# Editing a minibinder against an archaeal YkgJ family protein

The target was a YkgJ family cysteine cluster protein from Archaea.

Target sequence: MILTFDDILRISSLGYDPNDFVIIDEYPRLRNVNGHCVFLDESTNSCLIYEHRPIGCKLYPLIYDPEKNTIKLDDFCPKRNEIPEEEIKRLKRVMVRLLRNIGIL

Starting minibinder, 79 residues: QPFYSMSEKEMYEEFRRRMKELYEESGGKMTPQEAFLIIFKEAYREYQEALASGGSEAAEEAIAAFESRQNTERNILNQ

In silico complex, binder last:
């Protein structure tokens, strides 16, 4: 999950240490633990920071595949086919802008 | 120029520039994660100091621009 610096500043302001939720390769990404988001509350199956979640989480089920350099719907989302096309189009505009800002596009 | 005063594109360009500097200064030993933490801690401190000072017209404009970028992001997602 891509992180913007605005995301990192916002989440850090909640009291989280960036080293605990950020991983860096060519750009900042959300850290995973045991195959799921570091902010997953396993007891409720919900996000600990839902109201402050990264922009990449707000775009889900739309995701970026860095291996193919493509934007796609996550095959693991069982409800991906229930998303209206206009919503997918809107989410895609945001994803393209995000990828351009980080220099992928 | 503080990170909070830059556009998002400028922030990523400056981030990459500082990452390269830290990598070279370390003789090629510093990991991307280590370099990020150094850069981000400096940027976060600058942002917090600007909020606390409150008095600079330039700092106020930069903070307002930062907040405006966050609002634009939310507006796009909510349309």
């Amino acid at each position: 999950m891509i992180l913007t610096f605005d995301d990192i500043l916002r989440i850090s302001s909640l009291g989280y240490d960036p080293n605990d939720f950020v991983i860096i390769d060519e750009y900042p990404r959300l850290r995973n633990v045991n195959g799921h988001c570091v902010f997953l509350d396993e007891s409720t199956n919900s996000c600990l920071i839902y109201e402050h979640r990264p922009i990449g989480c707000k775009l889900y089920p739309l995701i970026y595949d860095p291996e193919k350099n493509t934007i796609k719907l996550d095959d693991f989302c069982p409800k991906r086919n229930e998303i209206p096309e206009e919503e997918i189009k809107r989410l895609k505009r945001v994803m393209v802008r995000l990828l351009r800002n980080i220099g992928i596009l | 120029q503080p990170f909070y005063s830059m556009s998002e594109k400028e922030m990523y360009e400056e981030f990459r520039r500082r990452m390269k500097e830290l990598y070279e200064e370390s003789g090629g030993k510093m990991t991307p994660q280590e370099a990020f933490l150094i850069i981000f801690k400096e940027a976060y401190r600058e942002y917090q100091e600007a909020l606390a000072s409150g008095g600079s017209e330039a700092a106020e404009e930069a903070i307002a621009a930062f907040e405006s970028r966050q609002n634009t992001e939310r507006n796009i997602l909510n349309q």

The target site included a helix bearing Phe5, Asp6, Ile8, Leu9 and Ser12, the nearby Pro18 and Asn19, and a strand from Val22 to Ile24. It extended to Ile55, Lys58 and the C-terminal stretch from Arg90 onward. The binder met this surface with three helices.

All structures and binding outcomes came from computed models of the complex, and none was measured. Each variant was made from, and compared with, the best design at that point, called the incumbent.

## F40I

F40I left predicted binding about the same. On binder helix 2, Phe40 had rested against target Ile8, Leu9, Ser12 and Pro18, and isoleucine reached all but Ser12. The ring apparently offered little over this branched side chain, and the starting design remained the incumbent.

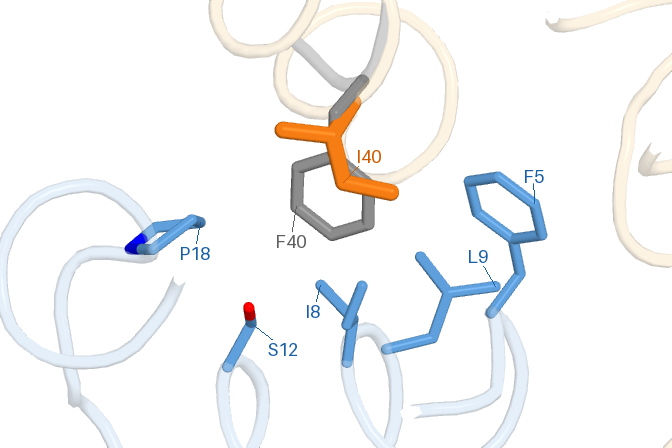
F40I, with the old side chain in gray, the new in orange, and target Phe5, Ile8, Leu9, Ser12 and Pro18 in blue. Here and below, any dashes link polar atoms that lie close in one sampled model; the text goes by what most predictions agree on, which may be fewer bonds.

## F40Y

The F40Y variant was predicted to bind better and became the incumbent. Tyrosine preserved the phenylalanine's packing while adding hydrogen bonds to target Ser12 and the backbone of target Ile8 and Leu9. Its hydroxyl probably helped by engaging polar groups within an otherwise hydrophobic patch.

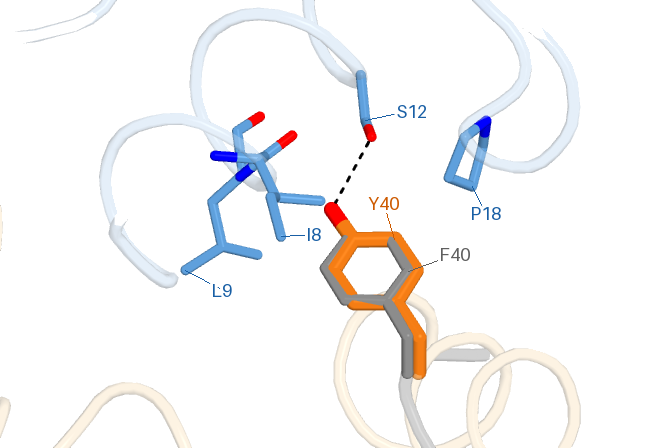
F40Y beside target Ile8, Leu9, Ser12 and Pro18.

## F15G+Y40R

F15G+Y40R was computed to be strongly unfavorable and was dropped. Glycine removed the helix 1 ring that had touched target Phe5 and Ile24, while arginine replaced binder Tyr40 with a flexible, charged chain. Either could have disrupted packing, and glycine also tends to destabilize helices, but the variant could not be placed reliably on the target.

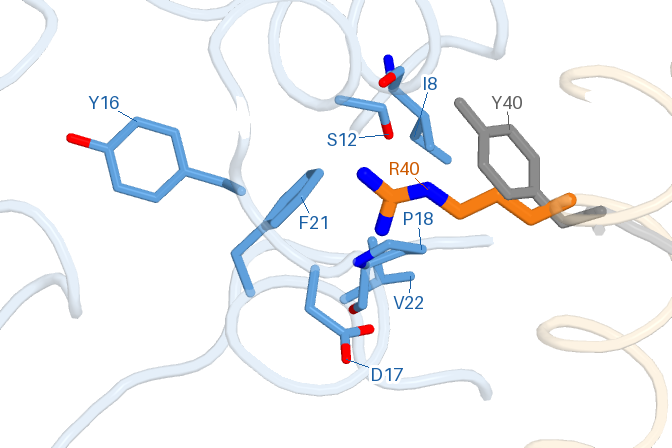
Y40R, with the variant overlaid on the earlier pose, near target Ile8, Ser12, Pro18 and Val22.

## Y40R

Alone, Y40R was expected to reduce affinity, so tyrosine stayed. The modelled binding position was too uncertain to assign new contacts. A charged side chain plausibly suited target Ile8, Leu9 and Pro18 less well than the ring had.

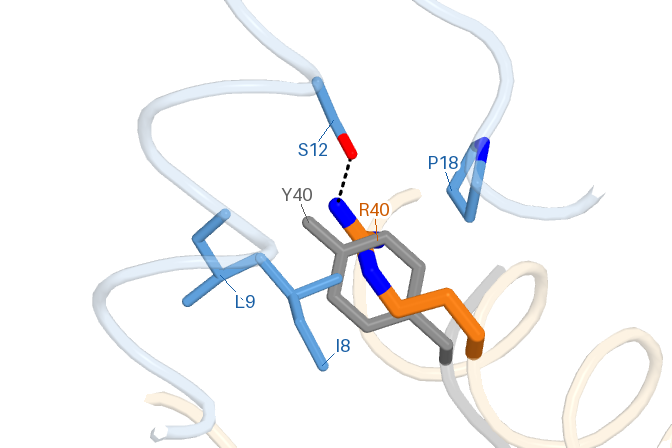
Y40R with target Ile8, Leu9, Ser12 and Pro18.

## E8D+Q33F

The E8D+Q33F variant was predicted to bind much worse and was discarded. Binder Gln33, on helix 2, had hydrogen-bonded to target Asn19 and the backbone of target Val22 and Ile24, which a phenyl ring cannot do. Aspartate shortened binder Glu8 on helix 1, a hydrogen-bond partner of the target Phe5 backbone. With paired edits and no dependable complex, the cause stayed unresolved.

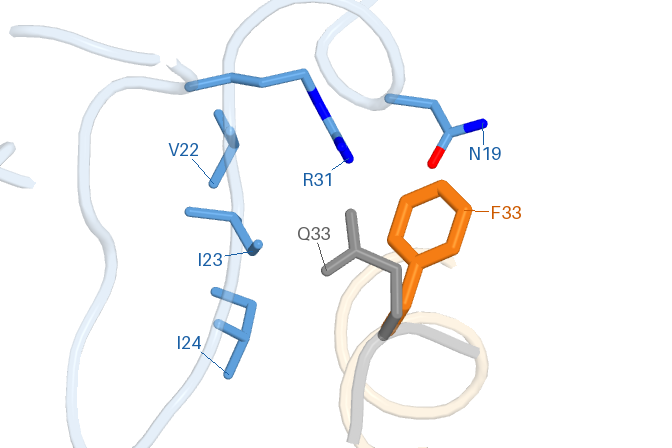
Q33F, with the variant overlaid on the earlier pose, near target Asn19, Val22 and Ile24.

## M11F+Y40F

M11F+Y40F was computed to be roughly neutral and was not kept. Binder Phe40 retained its packing without the hydroxyl's hydrogen bonds and also reached target Phe5. On helix 1, binder Phe11 touched that same residue, as methionine had. One edit may have offset the other, though this variant could not separate them.

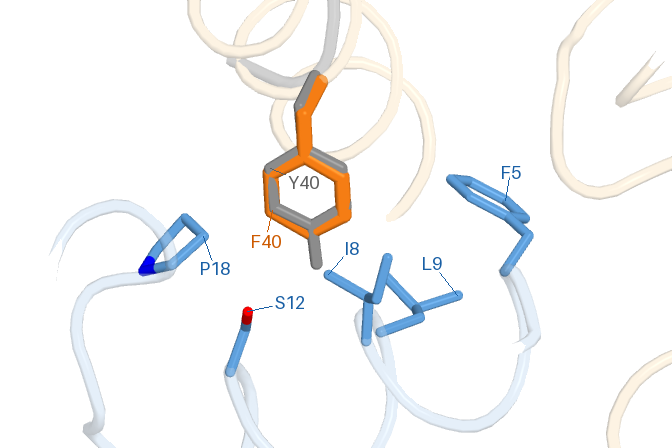
Y40F among target Phe5, Ile8, Leu9, Ser12 and Pro18.

## E13Q+Q33D

Reduced affinity was expected for E13Q+Q33D, which was set aside. Binder Glu13, on helix 1, had made no persistent target contact, making position 33 the likelier cause. Aspartate is shorter than glutamine and lacks its amide donor for backbone carbonyls. An uncertain binding geometry left this explanation tentative.

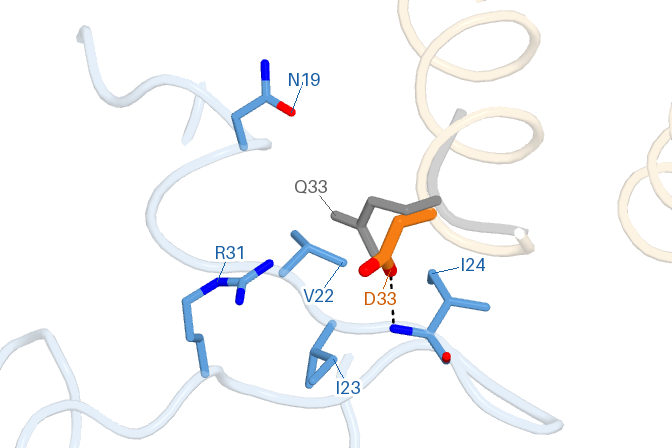
Q33D near target Asn19, Val22, Ile23, Ile24 and Arg31.

## Y40L

With Y40L, the design was predicted to bind worse, and the incumbent stood. The model gave no trustworthy placement for the variant. Leucine could not supply tyrosine's hydrogen bonds around target Ser12, suggesting that hydrophobicity met only part of this patch's needs.

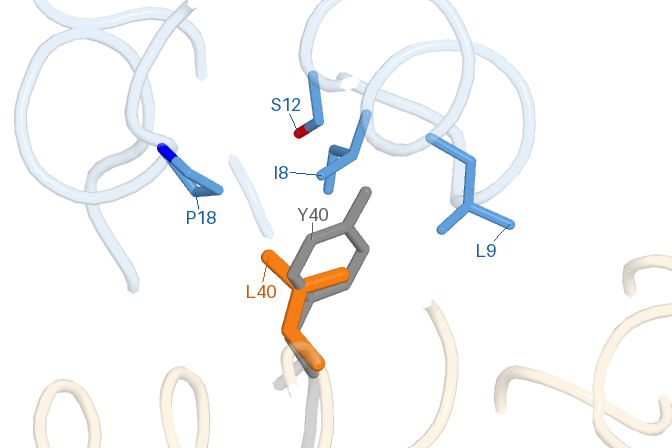
Y40L alongside target Ile8, Leu9, Ser12 and Pro18.

## Y12F

Predicted affinity hardly changed with Y12F, and the edit was not retained. On binder helix 1, Tyr12 had hydrogen-bonded to the target Leu3 backbone and contacted target Phe5, Pro28 and Ile102. Phenylalanine lost the bond and exchanged target Pro28 for Tyr27, so the hydroxyl seemed dispensable in this design.

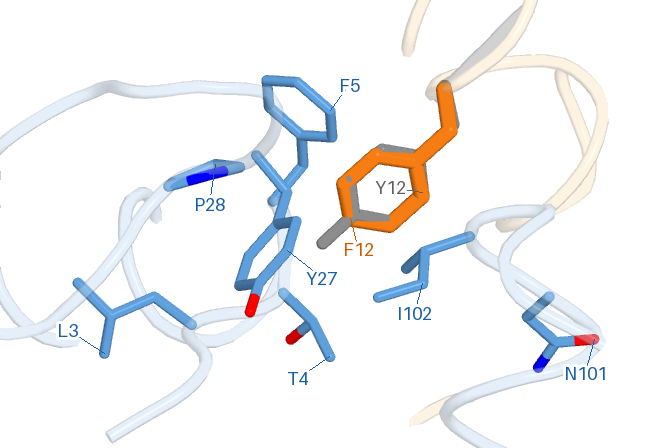
Y12F with target Leu3, Phe5, Tyr27, Pro28 and Ile102.

## P32S

P32S was expected to enhance affinity greatly and joined F40Y in the incumbent. Binder Pro32, on helix 2, had leaned on target Ile24, whereas serine only grazed target Ile24 and Asp25. These local contacts did not explain the gain.

Elsewhere, binder Glu8 gained a hydrogen bond to the target Asp6 backbone and contact with target Ile102. The backbones of binder Lys9 and target Asn101 became hydrogen-bonded, while binder Tyr12 released target Leu3, Phe5 and Pro28. Removing the rigid proline may have let helix 1 settle differently.

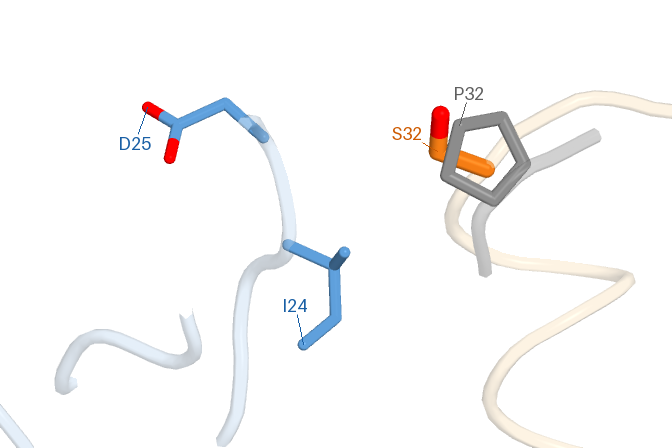
P32S next to target Ile24 and Asp25.

## F66M

F66M made no appreciable difference to computed binding and was not carried forward. On binder helix 3, Phe66 had only brushed target Asp6, and methionine found no lasting partner. There was probably little to lose here.

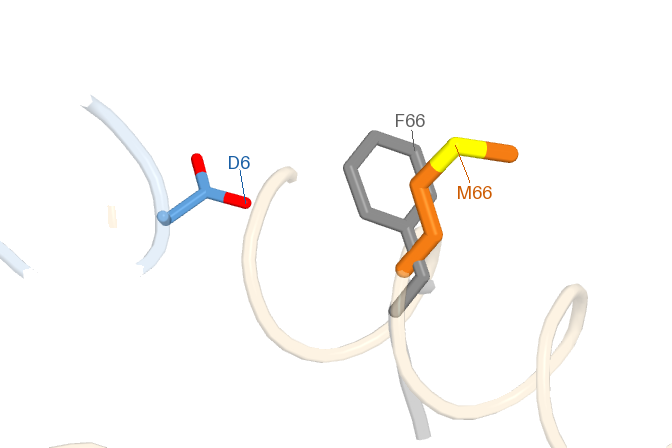
F66M near target Asp6.

## Y12F with Ser32 in place

In the Ser32 incumbent, Y12F was computed to be highly unfavorable and was rejected. Binder Tyr12 now hydrogen-bonded to the target Glu26 backbone and lay against target Tyr27 and Gly103. Phenylalanine lost that bond and touched target Phe5, Tyr27 and Ile102, while binder Glu8 and Lys9 lost packing near the target's C-terminus. The once-neutral edit may have become costly because helix 1 had changed partners.

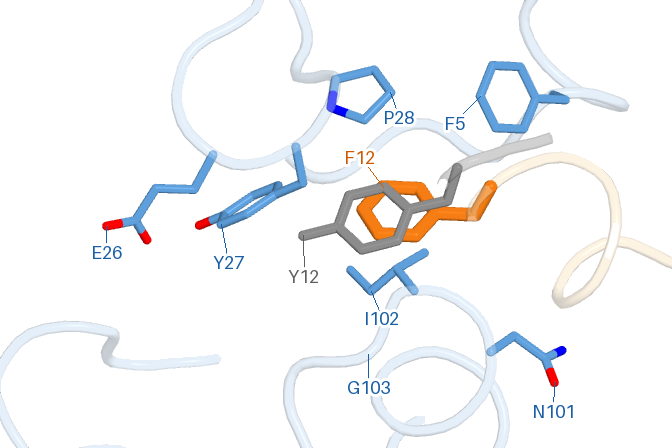
Y12F amid target Phe5, Glu26, Tyr27, Ile102 and Gly103.

## F36Y

The F36Y variant was predicted to bind far worse, so Phe36 stayed on binder helix 2. Its ring had nestled against target Ile8, Val22 and Ile24, whereas tyrosine traded Val22 for Pro28 and made no hydrogen bond to the target. An unsatisfied hydroxyl in this nonpolar patch was a plausible penalty. Binder Tyr12 also lost its bond to target Glu26.

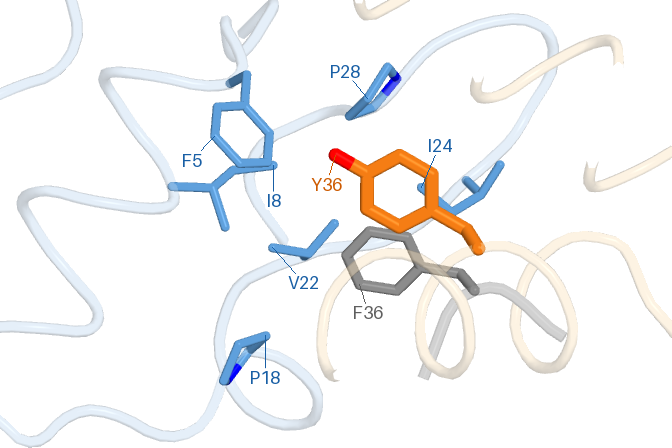
F36Y beside target Ile8, Val22, Ile24 and Pro28.

## Y40F

On its own, Y40F was expected to reduce affinity sharply and was not adopted. The ring still met target Ile8, Leu9, Ser12 and Pro18, but the hydrogen bonds to Ser12 and the Ile8 backbone vanished. Binder Glu8 and Lys9 also lost contacts gained with P32S. This supported the inference that the hydroxyl helped anchor the binder.

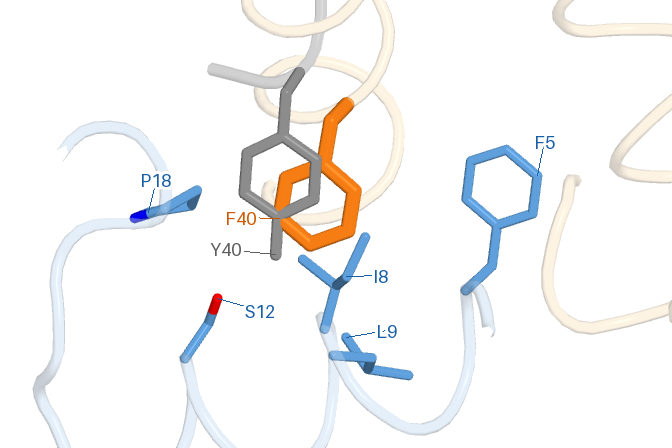
Y40F against target Ile8, Leu9, Ser12 and Pro18.

## N75Q+Q79E

The N75Q+Q79E variant was predicted to bind about as well as the incumbent, which remained. Binder position 75, on helix 3, skimmed target Arg97 with either side chain. At the binder's C-terminus, Gln79 had hydrogen-bonded to target Arg97, while Glu79 formed a salt bridge with target Arg90. One polar interaction apparently substituted for another.

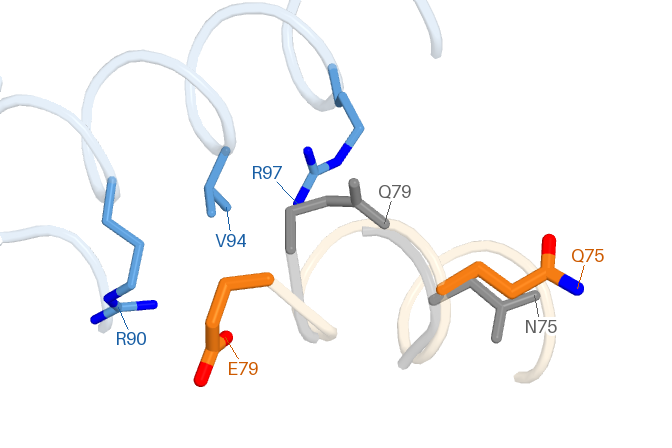
N75Q+Q79E with target Arg90, Val94 and Arg97.

## Y47H+F66Y

Y47H+F66Y was computed to be favorable, and both edits entered the incumbent. His47 on binder helix 2 settled against target Leu9, and Tyr66 on binder helix 3 against target Asp6, where their predecessors had made only glancing contact. Binder Tyr4 and Tyr44 also reached target Leu9, although binder Tyr40 stopped packing there. Closer packing along this target helix may have helped, but neither edit could be credited alone.

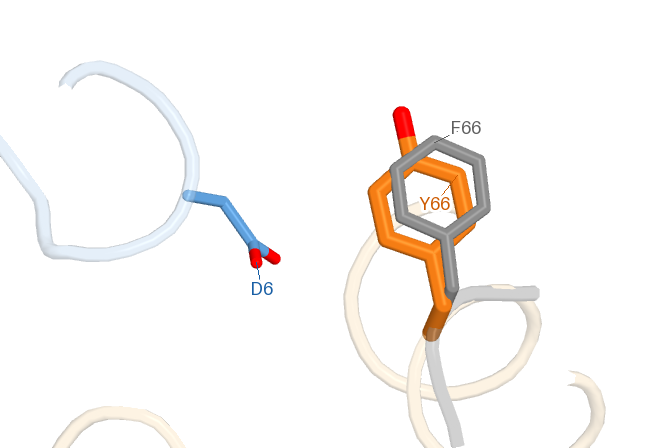
F66Y beside target Asp6.

## Y12L

Y12L was expected to enhance affinity and was kept. In this incumbent, binder Tyr12 touched target Tyr27 but no longer bonded to target Glu26. Leucine fitted against target Phe5, Tyr27 and Gly103, and binder Arg16 took up a hydrogen bond to the Glu26 backbone. The hydroxyl had probably become expendable again, and leucine's smaller shape may have made room for the arginine.

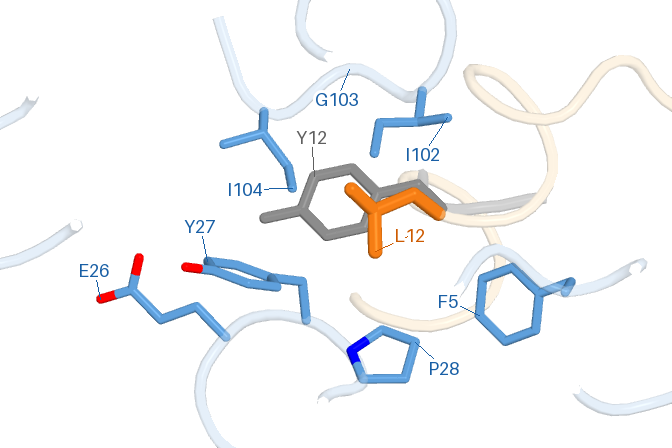
Y12L among target Phe5, Glu26, Tyr27 and Gly103.

## Y12L+P32S+F40Y+Y47H+F66Y

The best design overall carried these five edits and was predicted to bind far better than the start.

Final sequence: QPFYSMSEKEMLEEFRRRMKELYEESGGKMTSQEAFLIIYKEAYREHQEALASGGSEAAEEAIAAYESRQNTERNILNQ

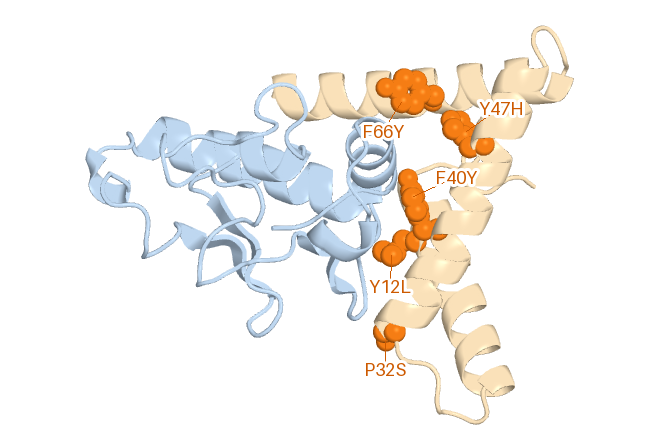
The final complex, with the target pale blue, the binder pale orange and the side chains that differed from the start as orange spheres.

## What the predictions favored

On binder helix 2, the predictions favored tyrosine at position 40, combining packing with hydrogen bonds to target Ser12 and the nearby backbone. They preferred nonpolar phenylalanine at 36, against target Ile8, Val22 and Ile24. Glutamine at 33 suited the target strand's backbone, though its replacements came only in paired edits. Serine was strongly preferred to proline at 32.

On binder helix 1, the favored design gathered hydrophobic Met11, Leu12 and Phe15 around target Phe5, with binder Glu8 and Arg16 bonding to the target backbone. The preference at position 12 depended on the surrounding design. Binder His47 and Tyr66 were favored as a pair, against target Leu9 and Asp6.

The predictions argued against replacing binder Tyr40 with arginine, leucine or phenylalanine, adding a hydroxyl at 36, or removing the one at 12 while it bonded to target Glu26. Less directly, they discouraged losing the amide at 33 or the ring at 15.